# Fitting a minibinder to a bacterial HIT domain protein

The surface this binder covers on its target, a bacterial HIT domain-containing protein, combines a short helix, the sides of several strands and their surrounding loops. It offers hydrophobic side chains, charged groups and exposed backbone.

Target sequence: MKEDKSKCILCEEVDIDFRKKHPRWIADLRVSTAFLASNQICRGYTVLIYNKAHVTELFQLEKEDRTAFLEDSVKVAKAIYDAYHPHKMNYELLGNLVPHLHWHIIPRQKKDPLELHWPIWGKDYTEVRLSDEEYGEIIKEIKAHLL

Starting binder, 66 residues in four helices: MSRDAEERLLDFFARNPEVYEIIREYAHRFDELVAALLALARARGLDVTEEDVREFVREYGSDFAQ

Predicted complex (target, then binder):
Amino acid sequence: MKEDKSKCILCEEVDIDFRKKHPRWIADLRVSTAFLASNQICRGYTVLIYNKAHVTELFQLEKEDRTAFLEDSVKVAKAIYDAYHPHKMNYELLGNLVPHLHWHIIPRQKKDPLELHWPIWGKDYTEVRLSDEEYGEIIKEIKAHLL
Amino acid sequence: MSRDAEERLLDFFARNPEVYEIIREYAHRFDELVAALLALARARGLDVTEEDVREFVREYGSDFAQ
């Protein structure tokens, strides 16, 4: 048996041979990859995954990579903001279940189903899944505002 | 992965909180995660292939990450 090179689930998602084939791939940023979340409870909700290595804490990154990772989140958030004009962007860096660094970039509207002051986590609600065509439309809208 | 397999796996994840225990245990061992999810899915009566589960985890991994 050759050595098992198993990776974490986010490493697999951002793998260079897979990520651009991912049906909800949006873009590669400087040190991370953006995918549209399948749950569109908040239209434009995007996950941004660090793509240079399996790293689990911000302080483990060299300053240049850490700065780029933050700037990647800013670029994605601005693109979403320009596309959908939410009341507030939420930037969430969690990792309790899967520790590989990733941002949840969540555009919050005043009237979203979760009420503005609650995060989406830990609340009971029905996830919002869309058709392939609708995912494609959102992806195109966000990509149009990147750069 | 077929649309039918995808929808069945989404429903399976929604109905079986055990999947999150499996994810917590195997998150850094992708092949073992796929094997464990496949075993649970089959124990719950889903007719899905290993490749269906593998593709599903690759496409939805970040949706389960918190």

All structures and binding effects here are computed rather than measured, and may be mistaken. Each candidate adds substitutions to the parent, the best design so far, and is compared with it.

## Histidine 28 to aspartate, phenylalanine 30 to isoleucine

The binder's loop residue His28 grazes target Ser6, Lys7 and Cys8. Its Phe30 rests on target Ile9 and Glu12 and shares a backbone hydrogen bond with Lys7. Does this pair strengthen, weaken or preserve binding?

Prediction: Roughly preserves it, so the parent stays. Asp28 remains peripheral, and Ile30 keeps the old contacts, suggesting that an aromatic ring is optional here.

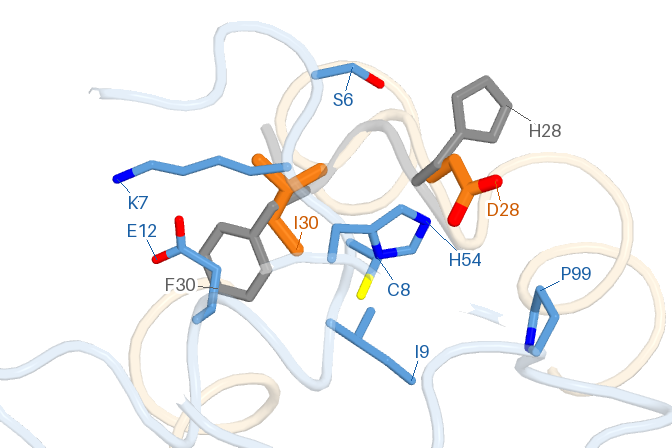
Phe30Ile and His28Asp near target Lys7, Ile9 and Glu12, with old side chains gray, new ones orange and target residues blue. The close-ups each come from a single predicted structure, whose polar contacts are dashed; the discussion ignores those that don't recur across predictions.

## Arginine 3 to glutamine, leucine 10 to glutamate

On the binder's first helix, Arg3 forms a salt bridge with target Asp132, and Leu10 lies against target Arg129. Do these substitutions compromise recognition?

Prediction: Yes, recognition suffers. Neutral Gln3 cannot form the salt bridge, and Glu10 finds no lasting partner despite its opposite charge to Arg129. Either loss could be responsible.

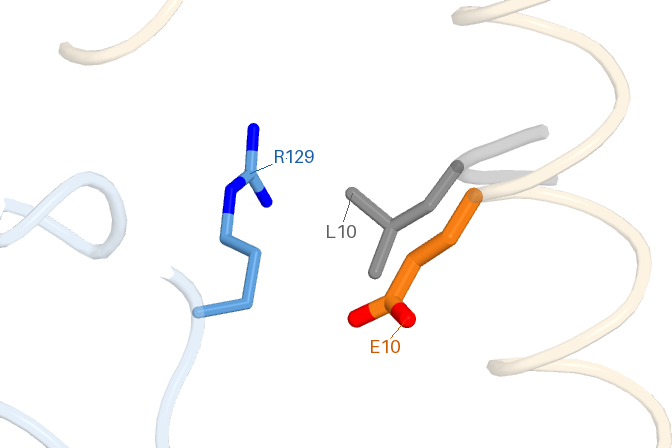
Leu10Glu beside target Arg129.

## Serine 62 to leucine, aspartate 63 to threonine

In the binder's fourth helix, Ser62 hydrogen-bonds to target Glu13 and touches Val47. Asp63 pairs with target Arg24 and hydrogen-bonds to Ser38. What happens to target engagement?

Prediction: Probably much weaker engagement. Leu62 reaches target Phe35 and Ile49 but loses the bonds to Glu13, while Thr63 keeps one bond to Ser38 and no salt bridge. Added hydrophobic contact apparently cannot replace this polar network.

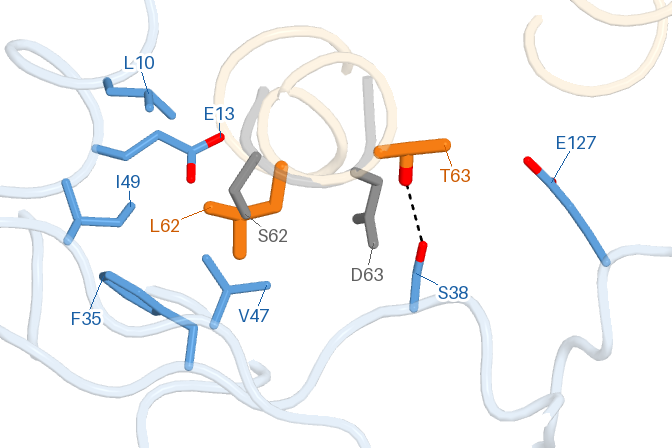
Ser62Leu and Asp63Thr among target Glu13, Phe35, Ser38, Val47 and Ile49.

## Arginine 24 to tryptophan, glutamate 59 to leucine

Binder Arg24, in the second helix, leans on target Leu97. Binder Glu59 touches target Pro23 and makes backbone hydrogen bonds with His22 and Arg24. Does the target get a stronger partner?

Prediction: No, an equivalent one. Trp24 still meets Leu97, and Leu59 keeps the bonds while adding contact with target Phe18. Neither original charge seems essential.

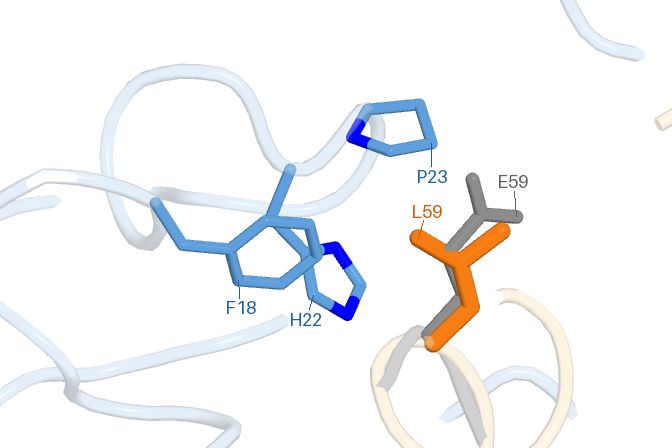
Glu59Leu beside target Phe18, His22 and Pro23.

## Isoleucine 23 to tyrosine, histidine 28 to phenylalanine

Binder Ile23 sits against target Leu97, while His28 skims the target's Ser6 to Cys8 loop. True or false: this candidate binds less tightly than the parent.

Prediction: True, far less tightly. Tyr23 trades Leu97 for target Ile9, Phe28 meets target His54 and Pro99, and binder Gln66 loses its backbone bond to target Asn96. The rings may disturb the fit along that loop.

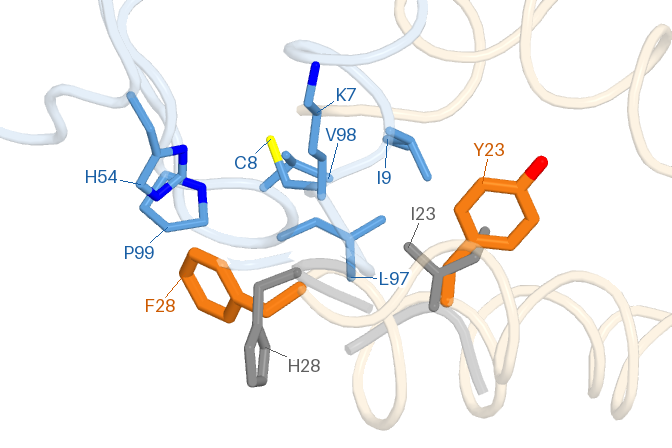
His28Phe and Ile23Tyr near target Ile9, His54, Leu97 and Pro99.

## Tyrosine 20 to phenylalanine, phenylalanine 30 to histidine, glycine 61 to proline

Binder Tyr20 touches target Leu97, Phe30 covers target Ile9 and Glu12, and Gly61 brushes target Ile9, Leu10 and Glu13. Is binding strengthened, weakened or preserved?

Prediction: Greatly weakened. No reliable bound arrangement emerges, so contacts cannot explain the result. Proline is a plausible suspect because it disrupts helical hydrogen bonding.

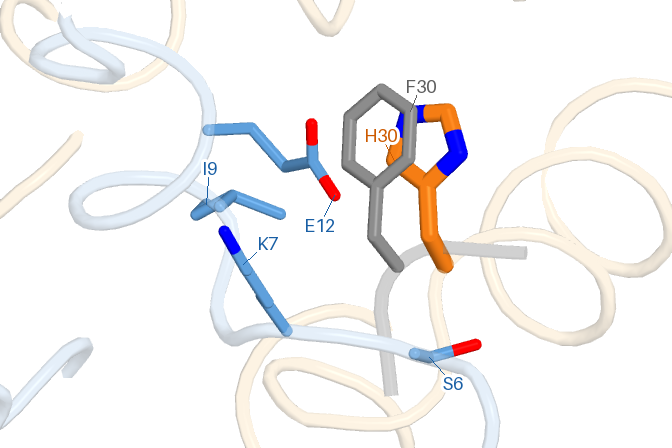
Phe30His near target Ser6, Lys7, Ile9 and Glu12.

## Isoleucine 23 to leucine, glycine 61 to arginine, serine 62 to tryptophan

Binder Ile23 contacts target Leu97, while Gly61 and Ser62 face the target helix carrying Glu13. Is recognition compromised?

Prediction: Yes, severely. The binder's placement is too uncertain to read contacts from. Two very large side chains replacing tiny ones may simply not fit.

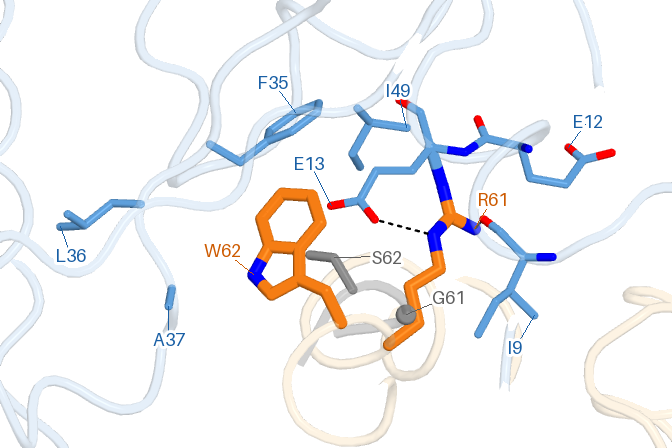
Ser62Trp and Gly61Arg near target Ile9, Glu13, Phe35 and Ile49.

## Isoleucine 23 to threonine, phenylalanine 30 to tyrosine, leucine 33 to isoleucine

Binder Ile23 meets target Leu97, and the third helix's Phe30 and Leu33 both cover target Ile9. What follows for engagement?

Prediction: Probably weaker engagement. Ile33 holds its contact, but Tyr30 leaves Ile9 and Thr23 only grazes Leu97. Binder Asp63 also switches its salt bridge from target Arg24 to Arg129. Thinner hydrophobic coverage, that rearrangement or both could explain the decline.

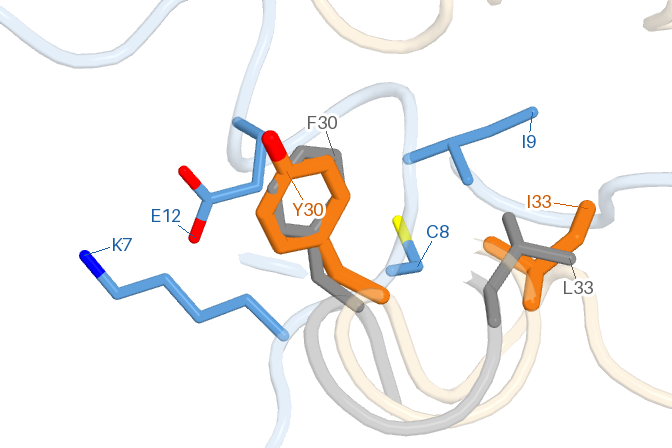
Phe30Tyr and Leu33Ile near target Lys7, Ile9 and Glu12.

## Arginine 3 to lysine, glycine 61 to alanine

Binder Arg3 pairs with target Asp132, and Gly61 makes only glancing contact with target Ile9, Leu10 and Glu13. Does this make a stronger partner?

Prediction: Yes, a stronger one, and it becomes the parent. Lys3 keeps the salt bridge, while Ala61 settles against Ile9 and Glu13. Its methyl group plausibly fills a gap and steadies the helix, though the two substitutions are not tested separately.

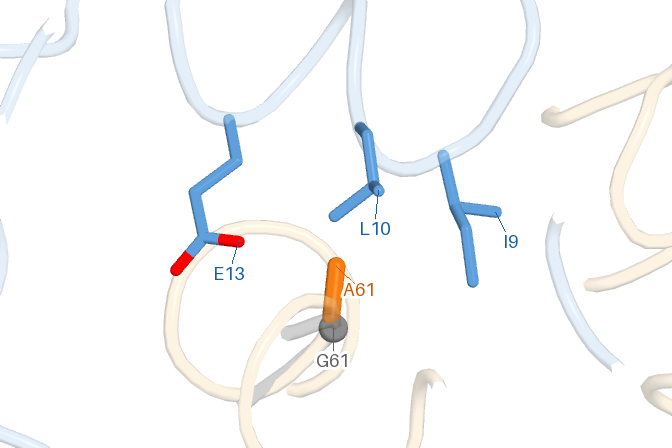
Gly61Ala against target Ile9, Leu10 and Glu13.

## Alanine 27 to serine, histidine 28 to serine, arginine 29 to alanine

In this binder loop, Ala27 touches target Val98 and bonds backbone to backbone with Ile9. His28 and Arg29 skim the target near Ser6 and Lys7. True or false: this candidate binds less tightly.

Prediction: False; binding is roughly equal, and the parent stays. Ser27 retains both interactions and its neighbors stay peripheral, consistent with a loop that works largely through its backbone.

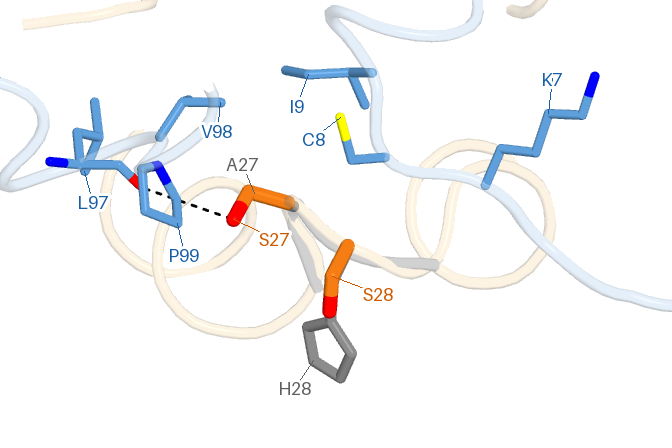
Ala27Ser and His28Ser near target Cys8, Ile9 and Val98.

## Arginine 29 to alanine, arginine 44 to lysine, phenylalanine 64 to methionine

Binder Arg29 grazes target Ser6 and Lys7, Arg44 has no lasting target contact, and Phe64 just reaches target Ile9 and Leu97. Does the trio strengthen, weaken or preserve binding?

Prediction: Strengthens it, and all three pass into the new parent. Ala29 and Lys44 contribute little contact, while Met64 nestles against Ile9. Flexible methionine may fit better than a rigid ring, but its effect is not isolated.

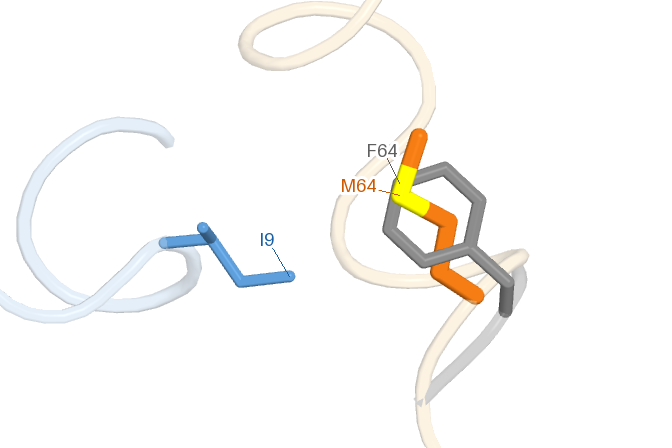
Phe64Met beside target Ile9.

## Histidine 28 to serine, glutamate 59 to leucine

In this parent, binder His28 shares a backbone hydrogen bond with target Cys8. Glu59 still bonds to target His22 and Arg24. Is recognition compromised?

Prediction: Yes, it is. Leu59 keeps its bonds and reaches target Phe18, but Ser28 loses the bond to Cys8. Both substitutions were tolerated in other combinations, so the cost may come from a bond that earlier parents lacked.

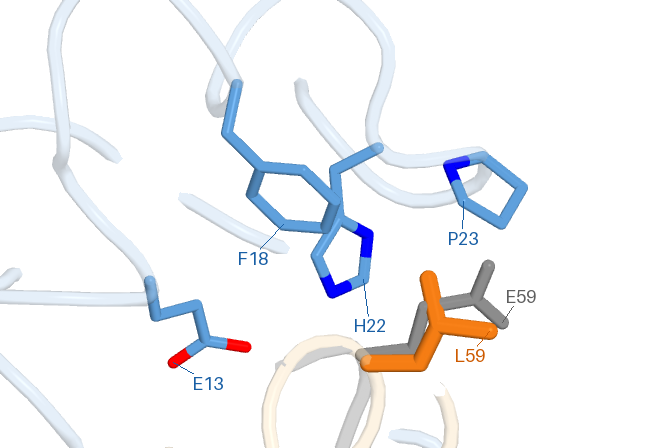
Glu59Leu near target Glu13, Phe18, His22 and Pro23.

## Histidine 28 to isoleucine, alanine 61 to asparagine

Binder His28 bonds to target Cys8, and Ala61 fits against target Ile9 and Glu13. How does engagement respond?

Prediction: Probably much weaker engagement. Without a trustworthy bound structure, the cause stays open. Asparagine may be too large and polar for alanine's niche, or branched isoleucine may strain the loop.

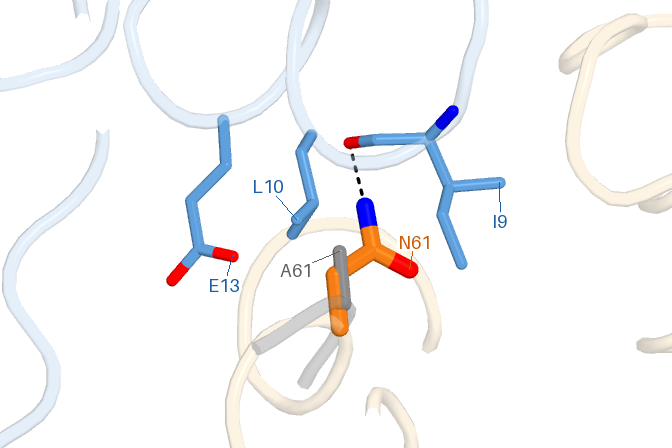
Ala61Asn near target Ile9, Leu10 and Glu13.

## Alanine 29 to isoleucine, alanine 65 to lysine

Binder Ala29 lies at the interface's edge, while Ala65 tucks against target Leu10, Val98 and His102. Does the target gain a stronger partner?

Prediction: No, a far weaker one. Ile29 stays peripheral, but Lys65 extends to target His104 and Trp121. Binder Met64 loses target Ile9, Ala27 loses Val98, and Gln66 loses its bond to Gly95. A long, charged side chain probably dislodges the binder's tail.

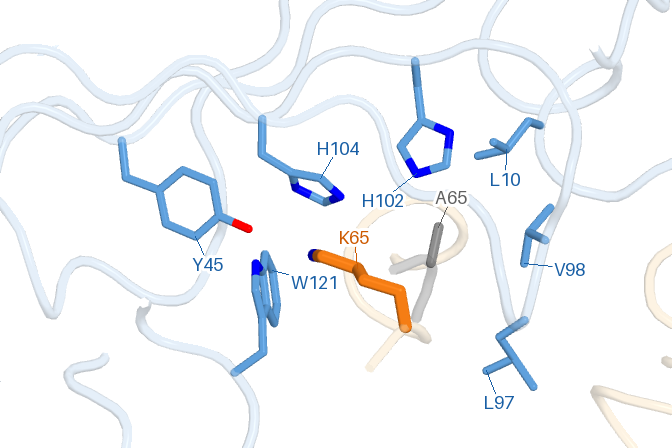
Ala65Lys among target Leu10, Val98, His102, His104 and Trp121.

## Arginine 58 to methionine, glutamate 59 to arginine

Binder Arg58 forms a salt bridge with target Glu12 and touches Phe18, while Glu59 bonds to the target's His22 loop. True or false: this candidate binds less tightly.

Prediction: False; binding is about equal, so neither substitution is kept. Met58 lies against Glu12 and Phe18, perhaps offsetting the lost salt bridge. Arg59 retains the backbone bonds despite its reversed charge.

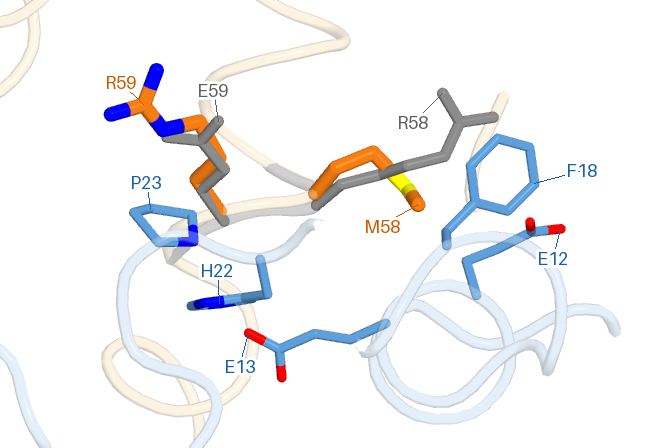
Glu59Arg and Arg58Met near target Glu12, Phe18, His22 and Pro23.

## Phenylalanine 13 to lysine, histidine 28 to serine, glutamate 59 to leucine

Binder Phe13, in the first helix, has no regular target contact. His28 bonds to target Cys8, and Glu59 to target His22 and Arg24. Is binding strengthened, weakened or preserved?

Prediction: Weakened. New salt bridges join binder Lys13 to target Glu127 and binder Glu7 to target Arg129. However, the Cys8 bond disappears again and Met64 leaves target Ile9, losses that seem to outweigh the gains.

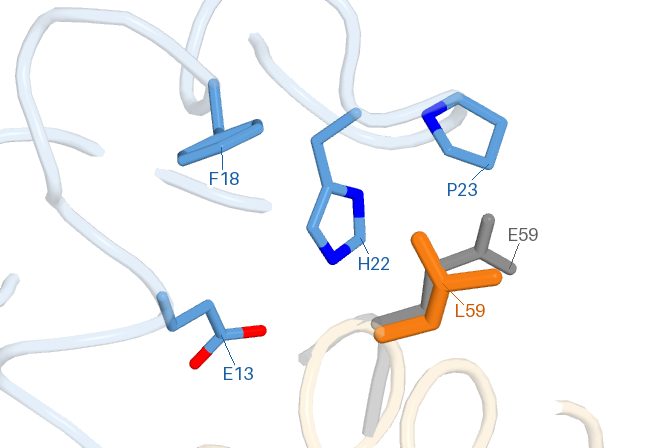
Glu59Leu alongside target Phe18, His22 and Pro23.

## Alanine 29 to arginine, tyrosine 60 to glutamine, alanine 61 to glycine

Binder Ala29 skims target Ser6 to Cys8, Tyr60 rests on target Ser38, and Ala61 meets target Ile9 and Glu13. Do these substitutions compromise recognition?

Prediction: Yes, greatly. Arg29 touches Ser6 and Gln60 hydrogen-bonds to Ser38, but Gly61 withdraws from Ile9 and Glu13, and His28 loses its Cys8 bond. This fits a benefit from Ala61, although losing the tyrosine may also matter.

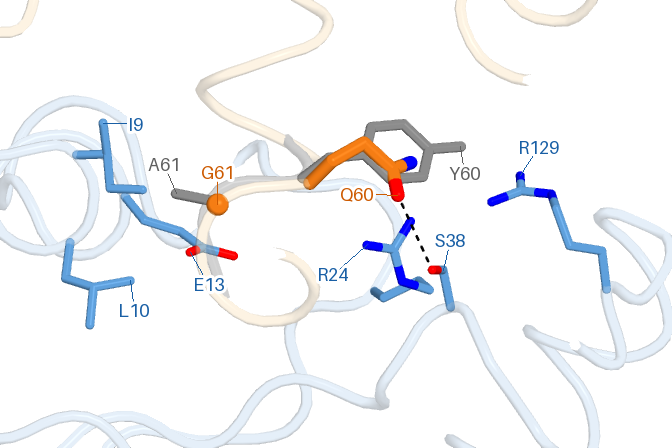
Tyr60Gln and Ala61Gly near target Ile9, Glu13 and Ser38.

## The resulting design

The best design carries Lys3, Ala29, Lys44, Ala61 and Met64. It is predicted to bind far better than the start, with a confidently modelled interface.

Final sequence: MSKDAEERLLDFFARNPEVYEIIREYAHAFDELVAALLALARAKGLDVTEEDVREFVREYASDMAQ

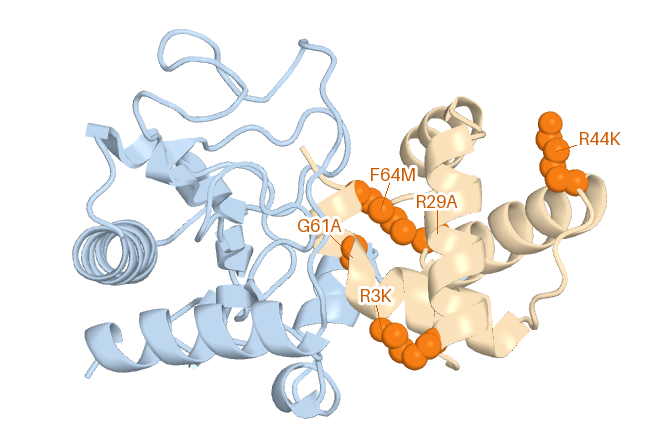
The final complex, with the target pale blue, the binder pale orange and side chains that differ from the start as orange spheres.

## What this target wants

The predictions favor close hydrophobic coverage of target Ile9, supplied by binder Leu33, Val57, Ala61 and Met64, and of target Leu97, supplied notably by Ile23. Binder positions 61 and 65 appear to suit alanine: candidates with larger residues at either, or a return to glycine at 61, fare much worse.

They also favor small polar Ser62 facing target Glu13, acidic Asp63 facing target Arg24 and Ser38, and a positive charge at binder position 3 for target Asp132, with Leu10 against target Arg129. Backbone bonds from binder residues 27, 28, 30 and 66 look worth protecting, whereas positions 24, 58 and 59 accept some quite different side chains.

Since substitutions always arrive in groups, these preferences are inferences. The main things to avoid appear to be crowding the fourth helix and tail, and trading snug contacts or established hydrogen bonds for extra bulk or peripheral salt bridges.